Swapping side chains in a nanobody against a Vibrio DUF2799 protein

The starting design is a 115-residue nanobody that sits against a largely helical surface of a DUF2799 domain-containing protein from Vibrio. The target sequence used here may be just one domain of that protein.

Target: MSWQQFGEQWALKGYVVEPETKLRSKIPDVTTSQYKAYLKGYQEGKSEYCKQDPFVLGRNGKIYYGICNEIDRMYLDEYWRGKNARAKR

Starting nanobody: QVQLQESGGGLVQPGGSLRLSCAASGSPVSDYDMGWYRQPPGKQREWVATIFRPDLILYADSVKGRFAISRDNAKNTVYLQMNDLKPEDTAVYYCNAYSDSENSWGQGTQVTVSS

Predicted starting complex, target first:
Amino acid sequence: MSWQQFGEQWALKGYVVEPETKLRSKIPDVTTSQYKAYLKGYQEGKSEYCKQDPFVLGRNGKIYYGICNEIDRMYLDEYWRGKNARAKR
Amino acid sequence: QVQLQESGGGLVQPGGSLRLSCAASGSPVSDYDMGWYRQPPGKQREWVATIFRPDLILYADSVKGRFAISRDNAKNTVYLQMNDLKPEDTAVYYCNAYSDSENSWGQGTQVTVSS
Repeated sequence: MSWQQFGEQWALKGYVVEPETKLRSKIPDVTTSQYKAYLKGYQEGKSEYCKQDPFVLGRNGKIYYGICNEIDRMYLDEYWRGKNARAKR
Repeated sequence: QVQLQESGGGLVQPGGSLRLSCAASGSPVSDYDMGWYRQPPGKQREWVATIFRPDLILYADSVKGRFAISRDNAKNTVYLQMNDLKPEDTAVYYCNAYSDSENSWGQGTQVTVSS
């Protein structure tokens, strides 16, 4: 899989972006070009991840790491509304 | 802290296969990004493959299609299946467990590919 595909999959799992320095501590050979490809894929995956309904995400008991907060200011509130609804079931 | 112990290295002919094991203790492997690295004779240690949490896998280009990394959480063990081995795969292979608070290494296992 390419670095762009890897970044996309990372965001689709709901994870916040991996900083370049932290990625280099695991994979010393990663190039700036490869990290930029990771970031491009990450932004694409983040855009797609954030289309899902945060209420449903919370109601299904999924962990939300905050990846969509800057895109949709109400996302976190809706997530917690779903989590609260789950607790009442 | 996690402790890591590699096994499964040895001498093999070109085209052969080996399976390396990395047995972990002290912490679950699922709490880490788990990786394989190798150090060829006279060269710097190089990255081979990683399972990023929870299950994203990435390979170095030199081993893609020939090596397969896997994890068995029940046995707390990570594997590296190495197929179609070549003389340039000769190295000491190291297992690594990485998290925000920990970067742990095994002692390594020697793999020698020679006719």

Residues are numbered sequentially along each chain, not by an antibody scheme. Every structure here is computed, and each change in binding reflects how a structure prediction model rates that mutant's interface, with nothing measured.

The nanobody's CDR2 lies across a patch rich in aromatic and aliphatic side chains. Its Phe52 touches target Phe6, Trp10, Leu23, Lys26 and Ile27, while Pro54 meets target Tyr15. Leu56 rests against target Phe6, Gln9, Trp10 and Lys13, and Leu58 against target Trp3 and Phe6. Nanobody Asp33, Asp55 and Asp100 form salt bridges with target Lys26, Lys13 and Lys22, respectively. From the framework, Tyr37 hydrogen-bonds to the backbone of target Lys26 and Trp47 touches target Ile27. In CDR3, Tyr98 lies along target Ser25 and Lys26 and hydrogen-bonds to the serine. This design is the first baseline, and every swap is made in the nanobody.

The first mutant, L56W in CDR2, is predicted to be harmful. Leu56 fits among target Phe6, Gln9, Trp10 and Lys13, but with tryptophan there the model cannot place the nanobody reliably. The indole may be too bulky for that spot as the loop now sits. Leucine stays.

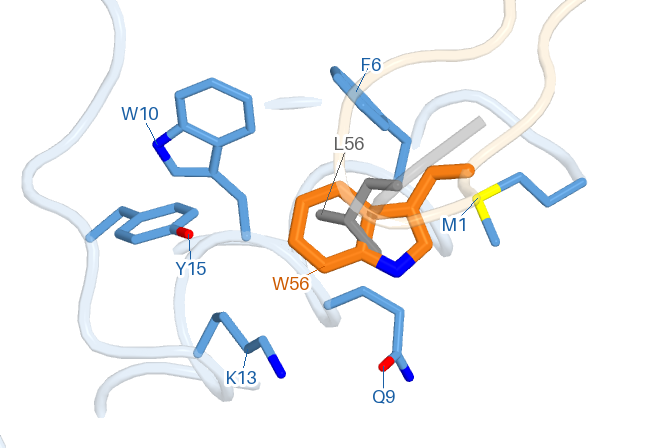
L56W near target Phe6, Gln9, Trp10 and Lys13, with the old side chain in gray, the new one in orange and the target's residues in blue. The close-ups each come from a single predicted structure, whose polar contacts are dashed; the text counts only contacts that most of the models share.

With D33E in CDR1, predicted binding is improved. Glutamate keeps the salt bridge to target Lys26 and also lies against that side chain, though it comes near the like charge of target Glu18. Nanobody Pro54 gains contact with target Trp10 and Lys13. The longer acid may let CDR2 settle closer, and this mutant becomes the baseline.

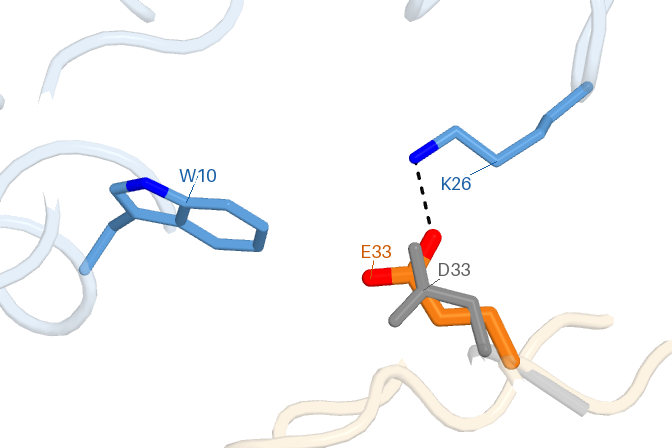
D33E with target Trp10 and Lys26.

L56W, now made alongside Glu33, is much less likely to bind, by the model. Again the leucine's contacts along the target helix give way to an uncertain placement. Lengthening the acid apparently does nothing to accommodate the larger ring, and the swap is dropped.

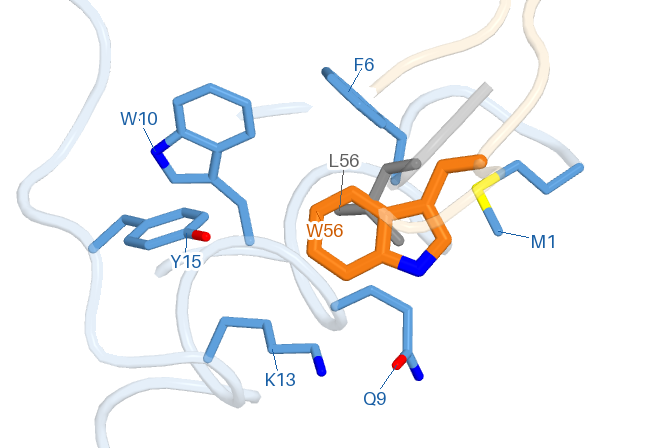
L56W in the Glu33 design, with target Phe6, Gln9, Trp10 and Lys13.

For L58A in CDR2, computed binding goes down sharply. Leu58 covers target Trp3 and Phe6, and the alanine mutant has no dependable docked position. A methyl group probably cannot replace the greasy surface that leucine offers these rings. The baseline keeps Leu58.

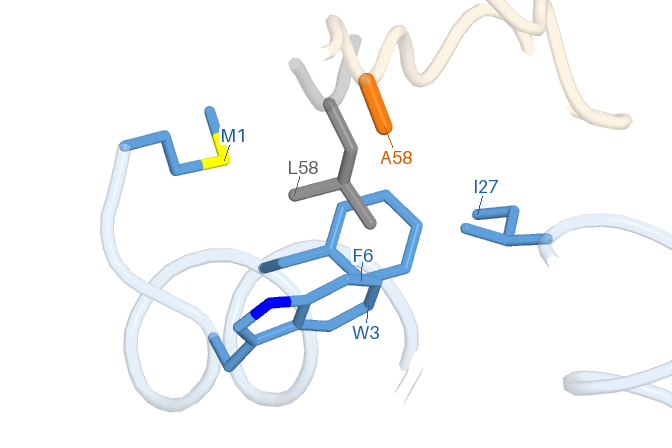
L58A with target Trp3, Phe6 and Ile27.

The double swap P54I and L56W is predicted to be helpful. Pro54 touched target Trp10, Lys13 and Tyr15. Ile54 instead meets target Phe6, Gln9, Trp10 and Lys13, the very residues Leu56 used to cover. Trp56 moves to the target's N-terminus, lying against Met1, Ser2, Trp3 and Phe6 and hydrogen-bonding to the Met1 backbone. Nanobody Trp47 gains target Pro28 and Asp29, and Glu33 gains target Trp10. In exchange, nanobody Phe52 loses target Trp10, Leu58 loses target Phe6, and Tyr98 loses its hydrogen bond.

Since L56W alone was predicted to hurt this same baseline, a reasonable reading is that isoleucine fills the old leucine site and lets the tryptophan lie elsewhere. P54I has not been tried alone, so the gain belongs to the pair. Both swaps are carried forward.

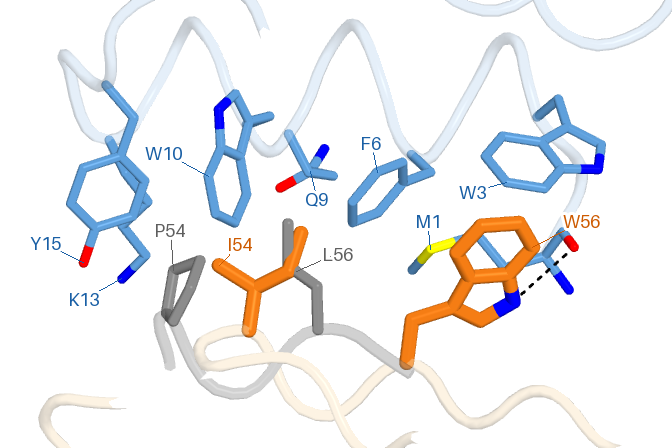
P54I and L56W with target Met1, Trp3, Phe6, Gln9, Trp10, Lys13 and Tyr15.

F52Y, in CDR2, is predicted to be very harmful. Phe52 sits among target Phe6, Leu23 and Ile27, and the model finds no convincing arrangement for the tyrosine mutant. The added hydroxyl likely crowds this nonpolar site or is buried without a partner. Phenylalanine stays.

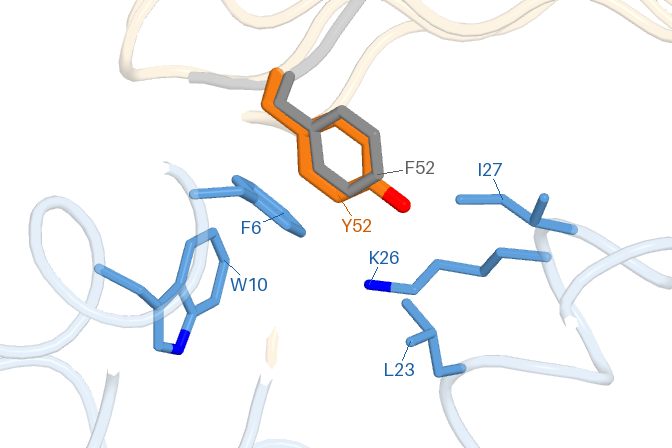
F52Y with target Phe6, Trp10, Leu23, Lys26 and Ile27.

E33D restores the original CDR1 residue, and computed binding goes up. In the current baseline, Glu33 leans on target Trp10 and no longer pairs with target Lys26. Aspartate recovers that salt bridge while staying near target Glu18, and a contact between nanobody Thr50 and target Ile27 is lost. The preferred length of this acid seems to depend on how CDR2 sits. The baseline now has Asp33, Ile54 and Trp56.

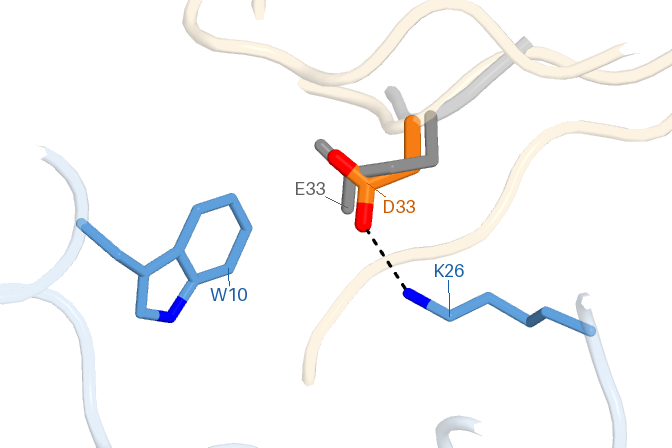
E33D with target Trp10 and Lys26.

Y98F in CDR3 leaves predicted binding essentially unchanged. Tyr98 rests on target Lys26, and phenylalanine does the same while also reaching target Lys22. Nanobody Thr50 touches target Ile27 again. The hydroxyl, whose bond to target Ser25 is already gone, appears dispensable. With no clear gain, the baseline keeps tyrosine.

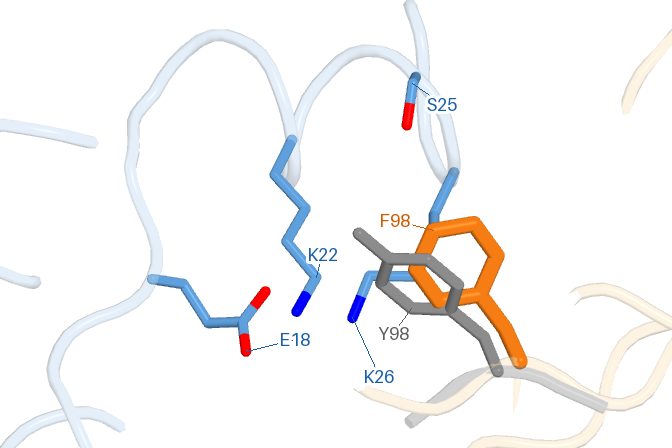
Y98F with target Glu18, Lys22, Ser25 and Lys26.

Also in CDR3, N103S is predicted to be harmless. Neither asparagine nor serine makes lasting contact with the target, which probably explains the indifference, although nanobody Thr50 again picks up target Ile27. The swap is not kept.

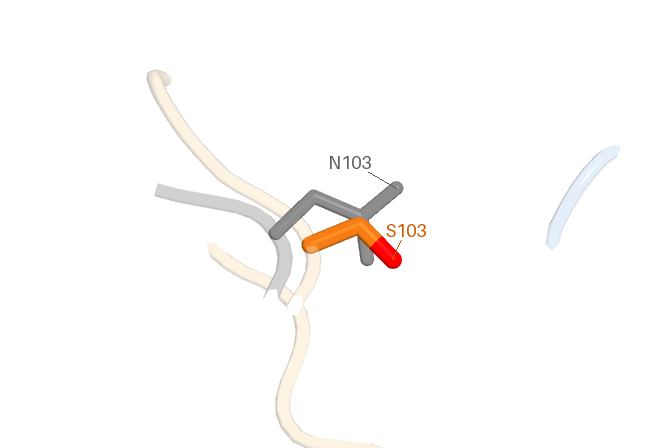
N103S, with no target residue close enough to be drawn.

When L58A is made in this baseline, predicted binding is reduced. Leu58 touches target Trp3, whereas alanine touches target Ile27 instead, and nanobody Trp56 slips off target Ser2. The framework shifts as well, with Tyr37 now bonding to the backbone of target Ser25 and Trp47 taking over the Lys26 backbone. These new contacts apparently do not make up for losing Trp3, so Leu58 remains.

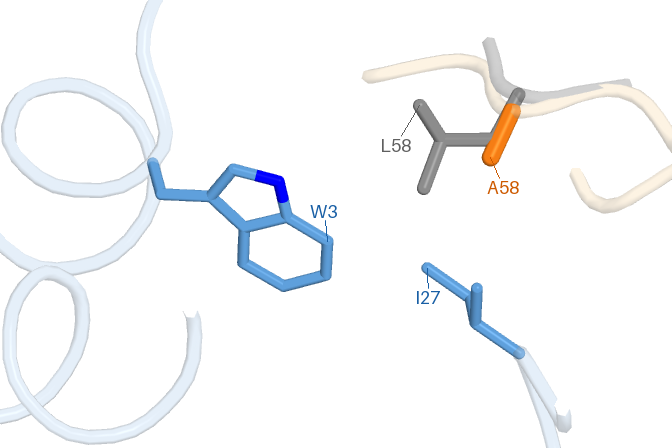
L58A in the Ile54 and Trp56 design, with target Trp3 and Ile27.

The mutant combining F52H and W56Y is far less likely to bind, by the model. Phe52 was in contact with target Phe6, Trp10, Leu23 and Ile27, and Trp56 with the target's N-terminus. No reliable complex emerges once both are replaced. Histidine is more polar than phenylalanine and tyrosine is smaller than tryptophan, so either could be responsible. Neither is kept.

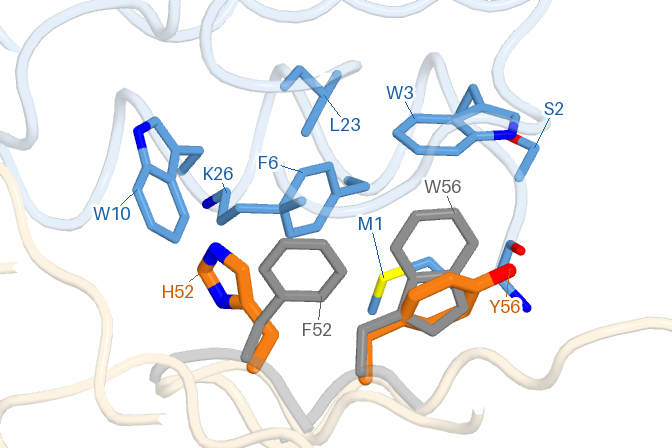
F52H and W56Y laid onto the baseline's pose, with target Met1, Ser2, Trp3, Phe6, Trp10, Leu23 and Lys26.

R53M in CDR2 sends computed binding steeply down. Arg53 lies against target Trp10, and with methionine the docking becomes uncertain. Arginine can offer an indole a cation–π interaction, and its charge may also ease the approach to nearby target Glu18. Methionine can do neither, though one contact is thin evidence for explaining so large a drop. Arg53 stays.

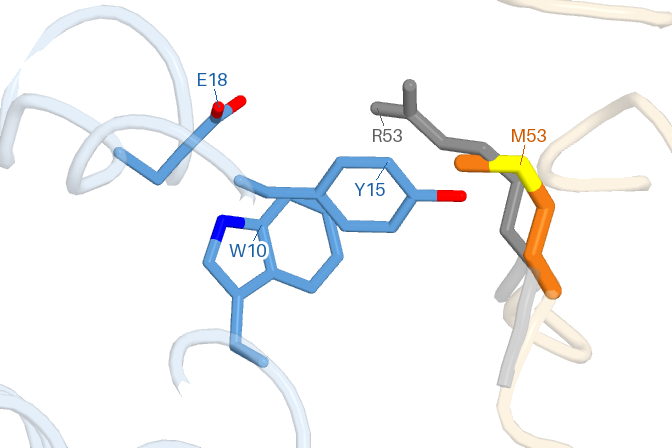
R53M with target Trp10, Tyr15 and Glu18.

Together, D33G and L58R are predicted to be strongly harmful. Glycine gives up the salt bridge to target Lys26 and makes no lasting contact, while Arg58 leaves target Trp3 for Ile27. Nanobody Trp47 gains a bond to the target Lys26 backbone, but Trp56 loses target Ser2 and Asp61 comes near the like charge of target Asp29. Both swaps plausibly cost something, and their shares cannot be separated. The baseline stands.

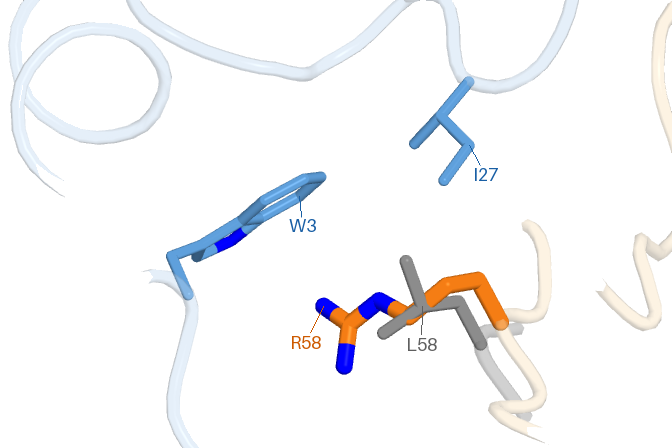
L58R, one of this mutant's swaps, with target Trp3 and Ile27.

Predicted binding is reduced for W56S paired with Y98W. Serine still touches target Met1 and Phe6 and hydrogen-bonds to target Gln9, but it loses Ser2, Trp3 and the bond to the Met1 backbone. Trp98 adds target Ser25 to the existing Lys26 contact. Nanobody Leu58 gains target Met1 and Phe6, while Phe52 comes away from target Leu23 and Ile27, and Trp47 from Pro28. That loosening may explain the decline, but it cannot be assigned to either swap alone. Both are dropped.

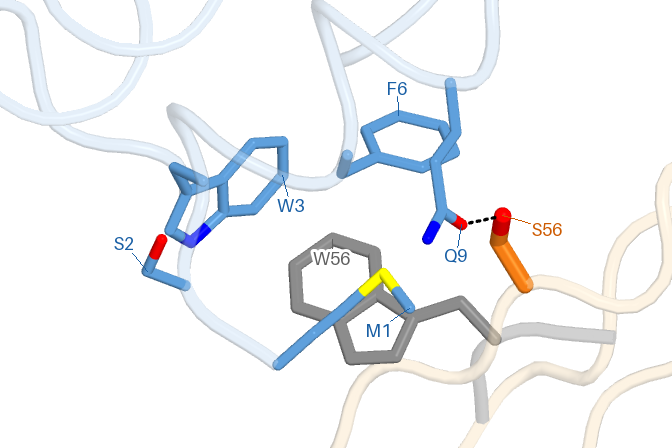
W56S, one of this mutant's swaps, with target Met1, Ser2, Trp3, Phe6 and Gln9.

With F52D, computed binding goes down by a wide margin. The ring that met target Phe6, Trp10, Leu23 and Ile27 becomes a short acid, and the model cannot settle on a bound position. Burying a charge there is probably costly even with target Lys26 nearby. Phe52 is retained.

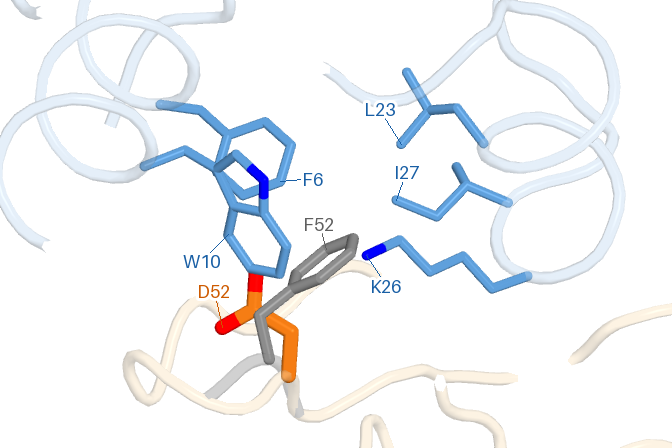
F52D with target Phe6, Trp10, Leu23, Lys26 and Ile27.

W56I makes the nanobody much less likely to bind, by the model. Isoleucine touches target Met1, Phe6 and Gln9, but gives up Ser2, Trp3 and the backbone hydrogen bond. Nanobody Arg53 leaves target Trp10 and nears the like charge of target Lys26, Phe52 loses target Leu23, and Trp47 loses target Pro28. Tyr98 does regain its bond to target Ser25. Hydrophobicity alone seems insufficient here without the indole's breadth and hydrogen-bond donor, and Trp56 stays.

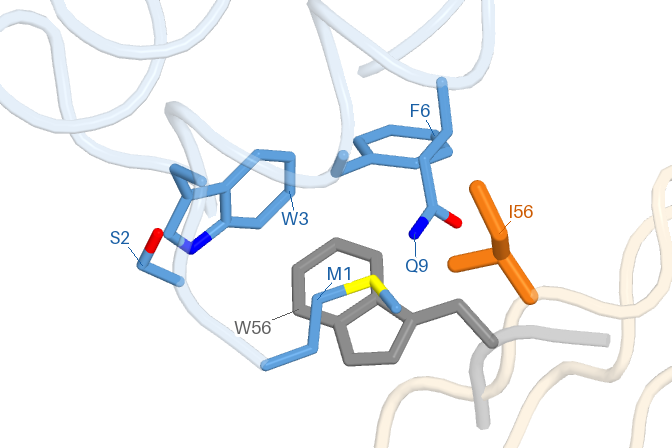
W56I with target Met1, Ser2, Trp3, Phe6 and Gln9.

I54V combined with L58F is predicted to be harmful. Valine keeps target Phe6, Trp10 and Lys13 but trades Gln9 for Tyr15. Phe58 holds on to target Trp3 and adds Phe6 and Ile27, yet nanobody Trp56 loses Trp3 and its bond to the target Met1 backbone. Framework Tyr37 and Trp47 rearrange their backbone bonds as they did with L58A. The larger ring may displace Trp56, or the shorter valine may seat the loop differently. Neither swap is adopted.

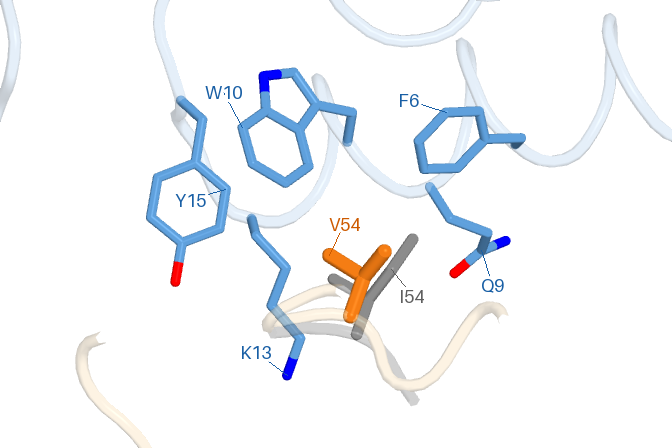
I54V, one of this mutant's swaps, with target Phe6, Gln9, Trp10, Lys13 and Tyr15.

For L58T, predicted binding is greatly reduced. Threonine, like alanine, touches target Ile27 in place of Trp3. Nanobody Trp56 loses target Ser2, and Arg53 approaches the like charge of target Lys26. A short, partly polar side chain is probably a poor partner for Trp3, though the contacts do not fully explain why it fares worse than alanine. Leucine stays.

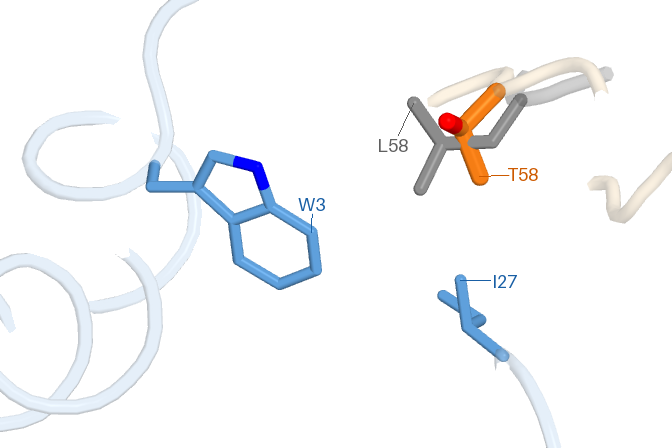
L58T with target Trp3 and Ile27.

The best design overall is the baseline reached with E33D, which differs from the start only by P54I and L56W. By the model, it is far more likely to bind than the starting nanobody, although confidence in its interface is only moderate.

Final nanobody: QVQLQESGGGLVQPGGSLRLSCAASGSPVSDYDMGWYRQPPGKQREWVATIFRIDWILYADSVKGRFAISRDNAKNTVYLQMNDLKPEDTAVYYCNAYSDSENSWGQGTQVTVSS

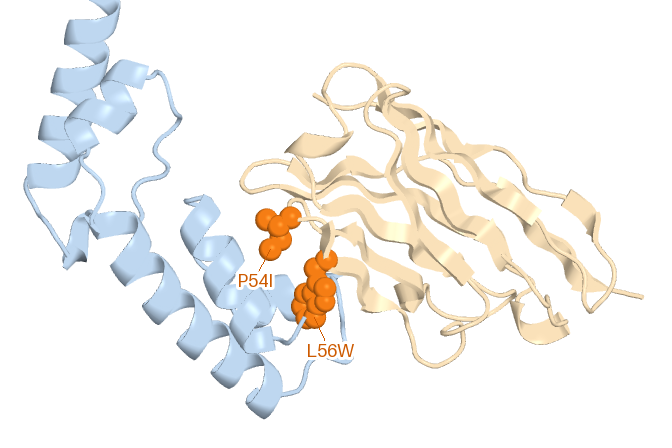
The whole final complex, with the target in pale blue, the nanobody in pale orange and the side chains that differ from the start as orange spheres.

For this target, the predictions favor an interface carried by CDR2. They favor phenylalanine at nanobody position 52, among target Phe6, Trp10, Leu23 and Ile27, and arginine at 53 against target Trp10. Isoleucine at 54 and tryptophan at 56 are favored as a pair, the first covering the target helix from Phe6 to Lys13 and the second reaching the N-terminus. Position 58 does best with leucine against target Trp3. Outside CDR2, they favor an acid at 33 that pairs with target Lys26, which means aspartate once Ile54 and Trp56 are present. Framework Tyr37 and Trp47 also contact the target but were never varied. Position 98 accepts tyrosine or phenylalanine, and 103 tolerates serine.

The predictions argue against polar or charged groups at 52, methionine at 53, and short side chains at 58. They also disfavor tryptophan at 56 while 54 is still proline, and a smaller residue at 56 once the pair is in place.